Nanobody mutations against a DUF5082 domain-containing protein from Halobacillus

A single tyrosine is the only aromatic residue in the helical site considered here, where it keeps company with leucines, an isoleucine, several glutamines and a few charged side chains. The target is a DUF5082 domain-containing protein from Halobacillus, possibly just one domain of it, and the binder is a 116-residue nanobody. Every structure and binding outcome below is predicted, and none is measured.

Target sequence: MSLLLSILKQDRYQKERELAELQDCQRELANLQDELIQQQSRVGEPELSPNTWHGARANEFNGSREDMTDAYRDISKTQMNRAQDEVEQKIGQIRQQLGYLGHQIAAERRRMEEEEEGA

Starting nanobody: QVQLQESGGGLVQPGGSLRLSCAASGDVSSIFRRGWYRQSPGKQRELVATILNSGVAGHVYSVKGRFTISRENAKNAWYLQMNSLKPEDTGVYYCHAAVRGGPDSWGQGTQVTVSS

The predicted pose of the binder on its target:
Amino acid sequence: MSLLLSILKQDRYQKERELAELQDCQRELANLQDELIQQQSRVGEPELSPNTWHGARANEFNGSREDMTDAYRDISKTQMNRAQDEVEQKIGQIRQQLGYLGHQIAAERRRMEEEEEGA
Amino acid sequence: QVQLQESGGGLVQPGGSLRLSCAASGDVSSIFRRGWYRQSPGKQRELVATILNSGVAGHVYSVKGRFTISRENAKNAWYLQMNSLKPEDTGVYYCHAAVRGGPDSWGQGTQVTVSS
Repeated sequence: MSLLLSILKQDRYQKERELAELQDCQRELANLQDELIQQQSRVGEPELSPNTWHGARANEFNGSREDMTDAYRDISKTQMNRAQDEVEQKIGQIRQQLGYLGHQIAAERRRMEEEEEGA
Repeated sequence: QVQLQESGGGLVQPGGSLRLSCAASGDVSSIFRRGWYRQSPGKQRELVATILNSGVAGHVYSVKGRFTISRENAKNAWYLQMNSLKPEDTGVYYCHAAVRGGPDSWGQGTQVTVSS
């Protein structure tokens, strides 16, 4: 095996490993986001009934709860979307790099075959 | 376009050391593979060592353990540390870059002579 072919294959192996790890991360982030969205519904649930809270205190508690729900929703939505976009961008970059490596490996194999046949 | 310039060659006794340097200029962000080749008199140019952008490096068996390719990203440079030099290492050494979307780039070459 030529030196160039061996290092290209080593680099491909490392990038394939990185891709698999990022795909695992992508699944974990999607699962976590689903969990946070479900818990976001629970933060808004149970709705406080008027029978549990009287008058102005019930309205005050609901207002504070709505502020907490909005803050929780922003954190879970914005931060998770940003993380997922970054992971997806890195996956795309590694897939492009794997494509270039594939072309380089095929080219080196052709060169080696031509040397064998021309010798 | 990428331009390459080697330096560090010379005359050295067997067992000695040399450090070759390659400075790259131009569209250096397009380089995806860097290396060193050598050409002995009457022979074809051969790969000696190469390093990928990822840092994966390899050396031909005849120089393994004696030569080390390395890279300095901040200076757009890469190096060949040559230790335990032998007369059979004598030749013209060329730095090499594989460039995305264009032909490979080569330096003009630097002479390395190992003789007592």

Residues are numbered sequentially along each chain, without an antibody numbering scheme. All mutations are in the nanobody, and each variant is built on and compared with the reference, meaning the best design so far. The first reference is the starting nanobody, which cannot be placed reliably on the target.

The p.Phe32Tyr variant, in CDR1, scores about level with the reference. Adding a hydroxyl to the ring leaves the nanobody without a dependable pose, so there are no contacts to compare, and Phe32 stays.

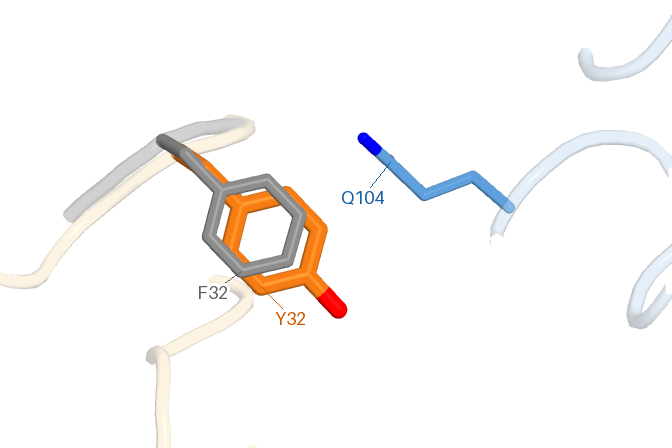
The p.Phe32Tyr mutation with target Gln104, showing the old side chain in gray, the new one in orange and the target in blue, as in all close-ups. In every panel, a dashed line is a polar contact in that particular model; the text follows the consensus of the predictions, so the two can differ.

In CDR2, p.Leu52Met is a predicted gain. The nanobody now takes up a defined position, with Met52 against target Ile7, Leu8 and Asp11. Methionine is hydrophobic like leucine but unbranched and more flexible, which may let it fit this largely nonpolar stretch of helix. The variant becomes the reference.

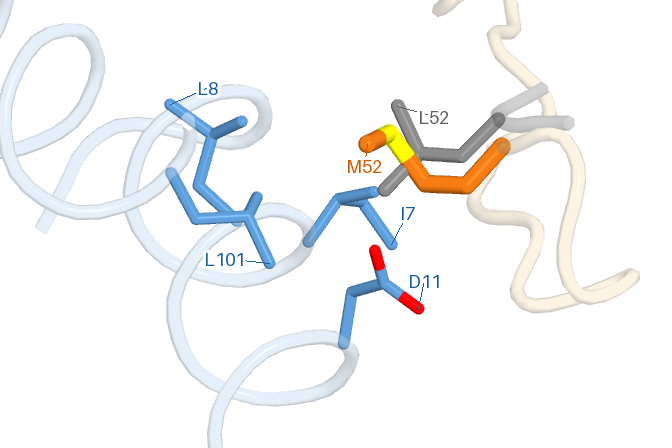
The p.Leu52Met mutation with target Ile7, Leu8, Asp11 and Leu101.

The CDR3 pair p.Arg100Leu/p.Gly101Glu is predicted to be tolerated, with no real change in standing. The new leucine lies against target Tyr100, as the arginine did, while the glutamate gives up the glycine's faint contact with that ring. Binder Phe32 also picks up target Gln97 and Leu101, yet there is no net benefit, and the pair is not kept.

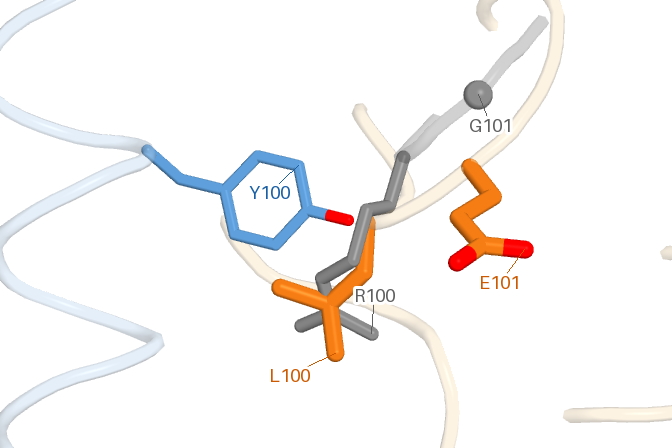
The p.Arg100Leu/p.Gly101Glu mutations with target Tyr100.

With p.Phe32Asn, the nanobody is predicted to bind better. Phe32 rests against target Tyr100 and Gln104, whereas the smaller, polar asparagine only grazes Tyr100. The reduced contact does not explain the improvement. Asn32 joins Met52 in the reference.

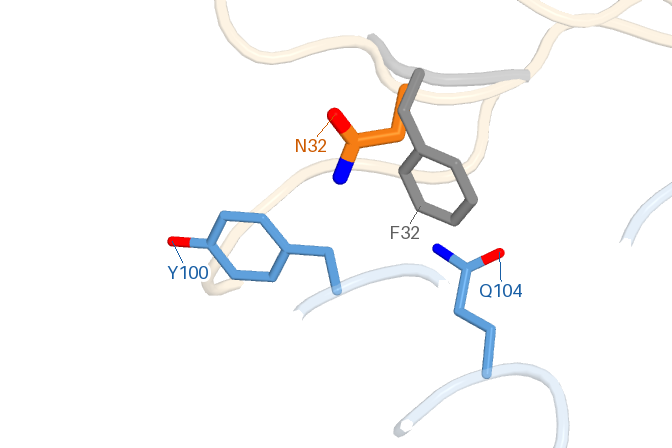
The p.Phe32Asn mutation with target Tyr100 and Gln104.

Combining p.Arg33Ile/p.Arg100Met gives a predicted loss. In CDR1, Arg33 lies against target Leu4, and the isoleucine meets Gln104 instead. In CDR3, the methionine trades the arginine's glancing contact with target Gln96 for packing against Tyr100. Two positive charges go at once, and this variant cannot show which mutation is responsible. Neither is adopted.

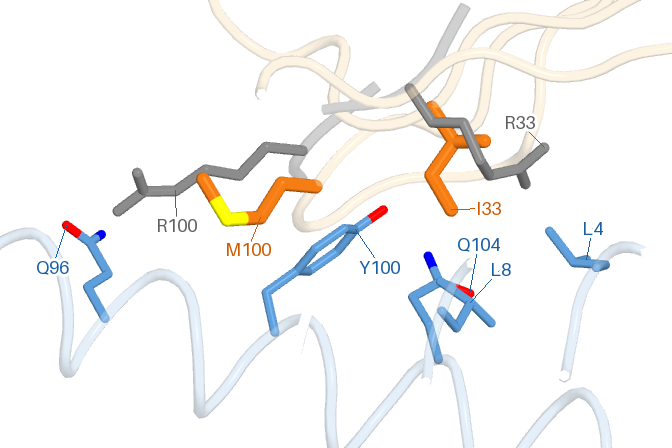
The p.Arg33Ile/p.Arg100Met mutations with target Leu4, Leu8, Gln96, Tyr100 and Gln104.

The CDR2 mutation p.Val56Gln is predicted to be severely damaging. Val56 sits against target Ile7, Gln10 and Asp11, and with glutamine there the complex has no reliable pose. A compact, nonpolar side chain probably fits this helix face better than a longer one whose amide needs hydrogen-bond partners. Val56 stays.

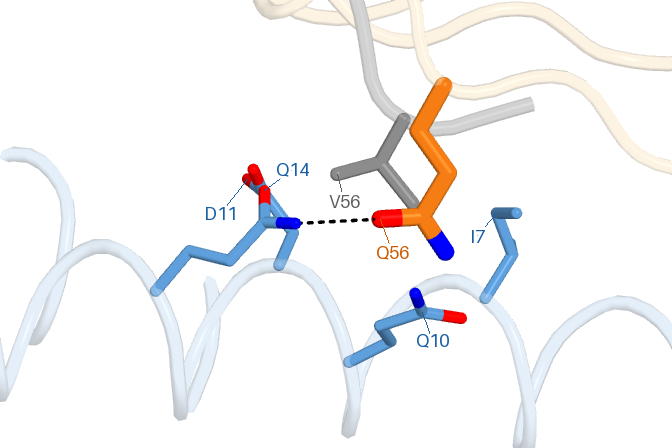
The p.Val56Gln mutation with target Ile7, Gln10, Asp11 and Gln14.

The p.Arg33Lys/p.Gly58Thr variant scores far below the reference. Arg33's contact with target Leu4 and Gly58's light touch on Leu3 and Ile7 give way to an uncertain placement of the whole nanobody. Lysine keeps the charge but lacks the guanidinium group, and threonine adds a branched side chain in CDR2 where there was none. Either could be at fault, and both are dropped.

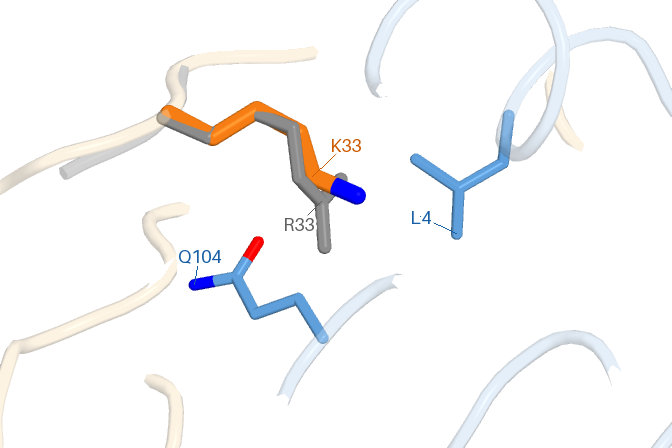
The p.Arg33Lys mutation with target Leu4 and Gln104, the variant laid onto the earlier design's pose.

At the same positions, p.Arg33Asn/p.Gly58Ala brings a large predicted loss. Again no trustworthy pose remains. Asparagine may be too short to reach target Leu4, or even a methyl group may be unwelcome where Gly58 skims Leu3 and Ile7. Since both positions change, the causes cannot be separated, and the reference stands.

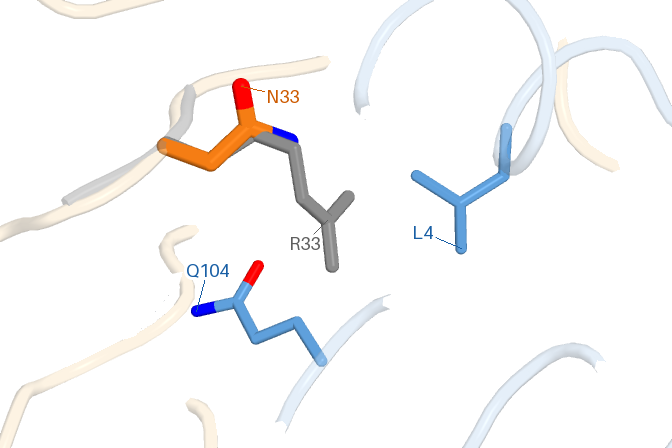
The p.Arg33Asn mutation with target Leu4 and Gln104, the variant laid onto the earlier design's pose.

A nanobody carrying p.Met52Gln/p.Ser54Phe is predicted to bind far worse. In the reference, Met52 covers target Ile7, Leu8 and Asp11, and Ser54 hydrogen-bonds to Asp11; the variant cannot be positioned with confidence. Glutamine brings a polar tip to a nonpolar patch, and phenylalanine puts a bulky ring in place of a hydroxyl that suits a carboxylate. Both are plausible causes, and the pair is discarded.

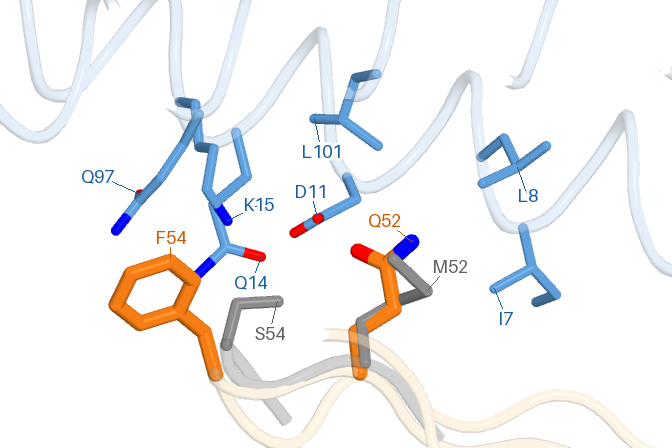
The p.Met52Gln/p.Ser54Phe mutations with target Ile7, Leu8, Asp11, Gln14, Lys15, Gln97 and Leu101.

In CDR3, p.Val99Ser/p.Arg100Met is predicted to be advantageous. Val99 has no consistent target contact, while Ser99 makes a backbone hydrogen bond with target Tyr100. Binder Met100 extends along target Gln96, Gln97 and Tyr100, where the arginine only brushes Gln96. A flexible, uncharged chain plausibly suits the ring and the glutamine stems, but methionine also featured in an earlier predicted loss, and the credit here belongs to the pair. Both enter the reference.

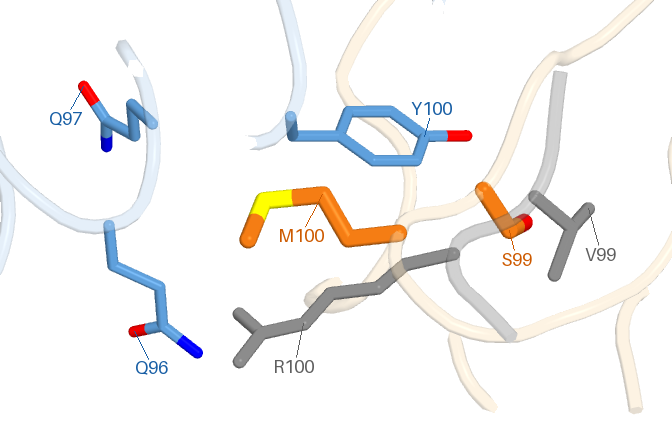
The p.Val99Ser/p.Arg100Met mutations with target Gln96, Gln97 and Tyr100.

On its own, p.Arg33Ile scores below this reference. Arg33 now both contacts target Leu4 and hydrogen-bonds to Gln104. Isoleucine touches Leu4, Leu8 and Gln104 but cannot make that bond, and binder Asn32 and Ser99 both lose their interactions with target Tyr100. The added nonpolar contact apparently fails to make up for these in this background, so Arg33 stays.

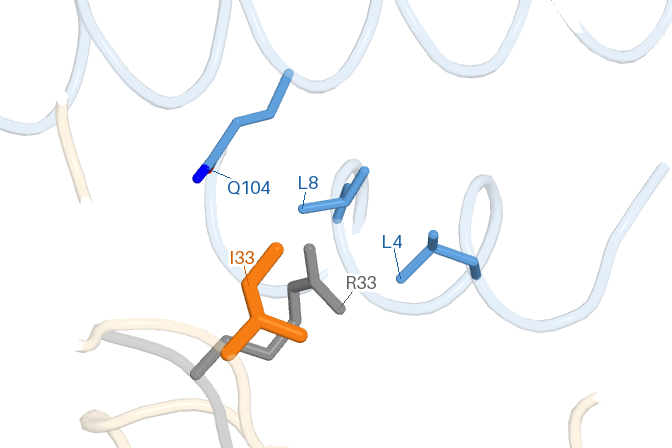
The p.Arg33Ile mutation with target Leu4, Leu8 and Gln104.

For p.Arg33His/p.Ala57Val, the result is a predicted loss. Histidine keeps the contact with target Leu4 but not the hydrogen bond to Gln104, and Val57 in CDR2 skims target Ile7 just as the alanine does. The missing bond is a possible explanation, though neither mutation is isolated. The reference is unchanged.

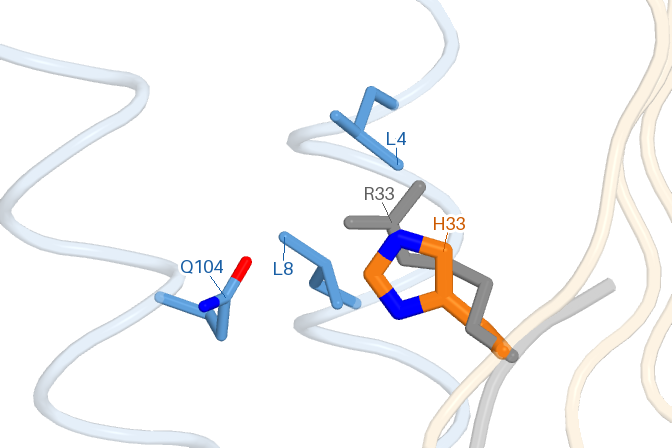
The p.Arg33His mutation with target Leu4, Leu8 and Gln104.

The CDR1 pair p.Asn32Tyr/p.Arg33Ile is predicted to bind better. Asn32 contacts only target Tyr100, whereas Tyr32 bridges the site, hydrogen-bonding to Asp11 and lying against Asp11, Gln97, Tyr100 and Leu101. Ile33 meets target Tyr100, in place of the arginine's links to Leu4 and Gln104. Binder Val56 shifts from target Ile7 to Asp11, and Ser99 loses its backbone hydrogen bond. Isoleucine alone scored below the same reference, and tyrosine did nothing for the starting nanobody, so the benefit seems to depend on context, perhaps with the two residues seating the loop together. Both are carried forward.

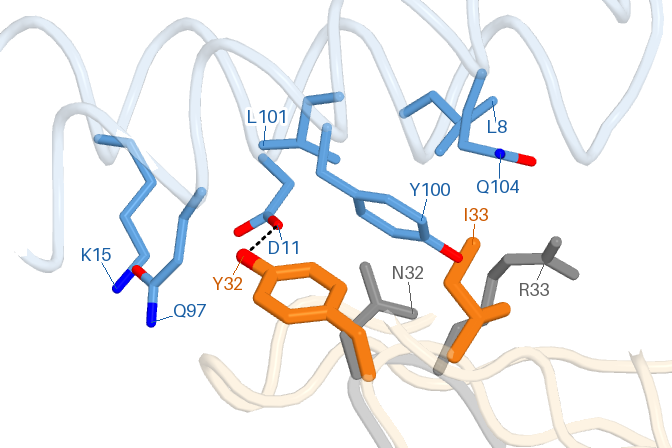
The p.Asn32Tyr/p.Arg33Ile mutations with target Leu8, Asp11, Lys15, Gln97, Tyr100, Leu101 and Gln104.

The p.Ile33Pro mutation is predicted to be very damaging. Proline contacts target Leu4, Leu8 and Gln104 instead of Tyr100, and binder Val56 returns to Ile7. Next door, Tyr32 loses its hydrogen bond to target Asp11 and its contacts with Gln97 and Leu101. Proline's constrained backbone probably reshapes CDR1 and pulls the tyrosine out of place. Ile33 is retained.

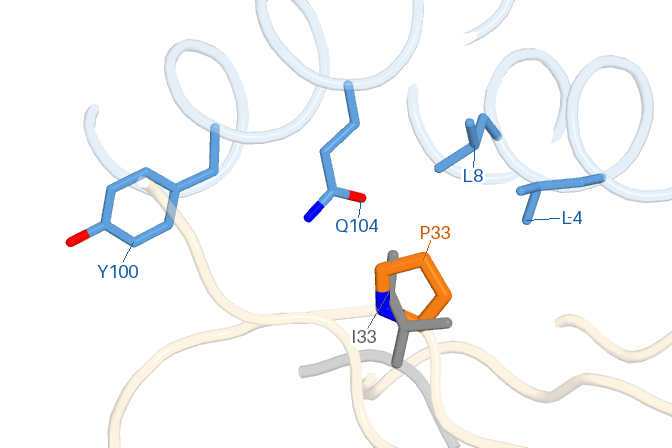
The p.Ile33Pro mutation with target Leu4, Leu8, Tyr100 and Gln104.

With p.Tyr32Trp comes a large predicted loss. Tryptophan still meets target Tyr100 and Leu101, but no longer Gln97 or Asp11, and the hydrogen bond is gone. Binder Ile33 loses target Tyr100, Met100 loses Gln97, and Val56 slips from Asp11 to Ile7. In this arrangement the site appears to need tyrosine's particular shape and hydroxyl, which a larger ring cannot supply. Tyr32 stays.

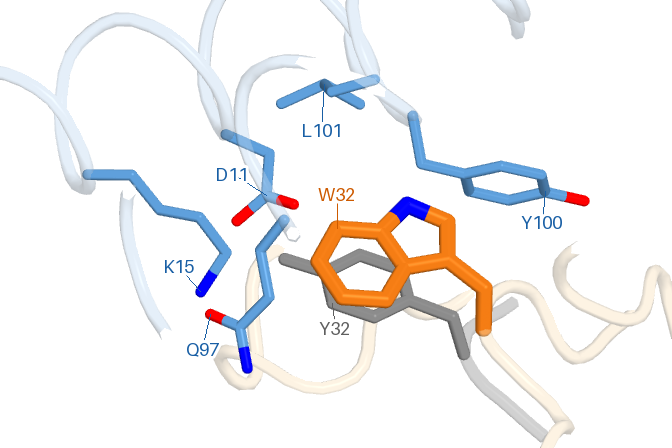
The p.Tyr32Trp mutation with target Asp11, Lys15, Gln97, Tyr100 and Leu101.

In CDR2, p.Ser54Gln/p.Gly58Arg scores far below the reference. Ser54's hydrogen bond to target Asp11 and Gly58's slight contact with Leu3 and Ile7 disappear along with any credible pose. Both replacements are much longer, so crowding against the helix is a reasonable guess, though it cannot be assigned to either. The pair is not kept.

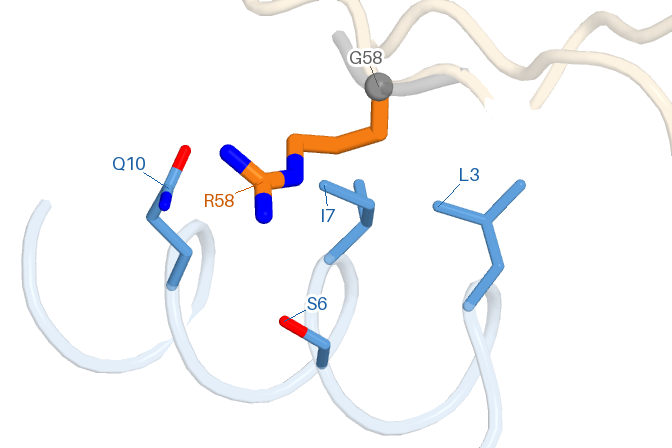
The p.Gly58Arg mutation with target Leu3, Ser6, Ile7 and Gln10, the variant laid onto the earlier design's pose.

The best design overall is p.Phe32Tyr/p.Arg33Ile/p.Leu52Met/p.Val99Ser/p.Arg100Met relative to the start. It is predicted to bind far better than the starting nanobody, with a confidently modelled interface.

Final nanobody: QVQLQESGGGLVQPGGSLRLSCAASGDVSSIYIRGWYRQSPGKQRELVATIMNSGVAGHVYSVKGRFTISRENAKNAWYLQMNSLKPEDTGVYYCHAASMGGPDSWGQGTQVTVSS

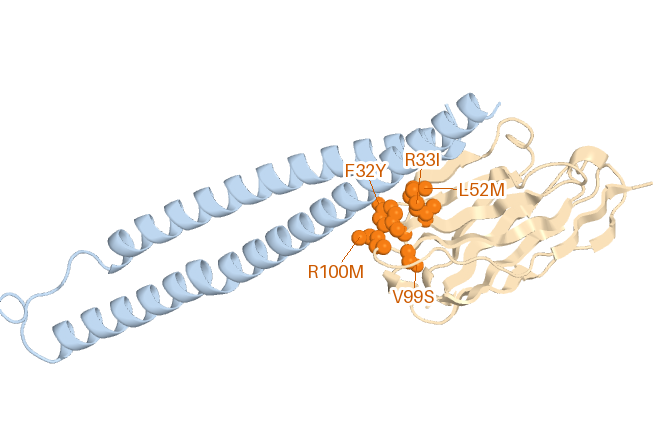
The whole final complex, with the target in pale blue, the nanobody in pale orange and the side chains that differ from the start as orange spheres.

The predictions favor a binder that pairs hydroxyl groups with target Asp11 and covers the nonpolar surface around it. Binder Tyr32 and Ser54 supply the hydroxyls, and Tyr32 also reaches target Gln97, Tyr100 and Leu101. Target Ile7 and Leu8 suit a flexible hydrophobic chain at binder position 52, with compact Val56 against Gln10 and Asp11. Unmutated Thr50 adds to the cover of target Ile7, and framework Leu47 meets Leu3 and Leu4. Around target Tyr100, the preferred side chains are uncharged: binder Met100, which arrives with Ser99, and Ile33, which is favored only alongside Tyr32.

The predictions argue against tryptophan at binder position 32, proline at 33 and glutamine at 56, and against replacing Arg33 while position 32 is asparagine. Met52, Ser54 and Gly58 are also best preserved, although the evidence against replacing them in the posed complex comes only from paired mutations.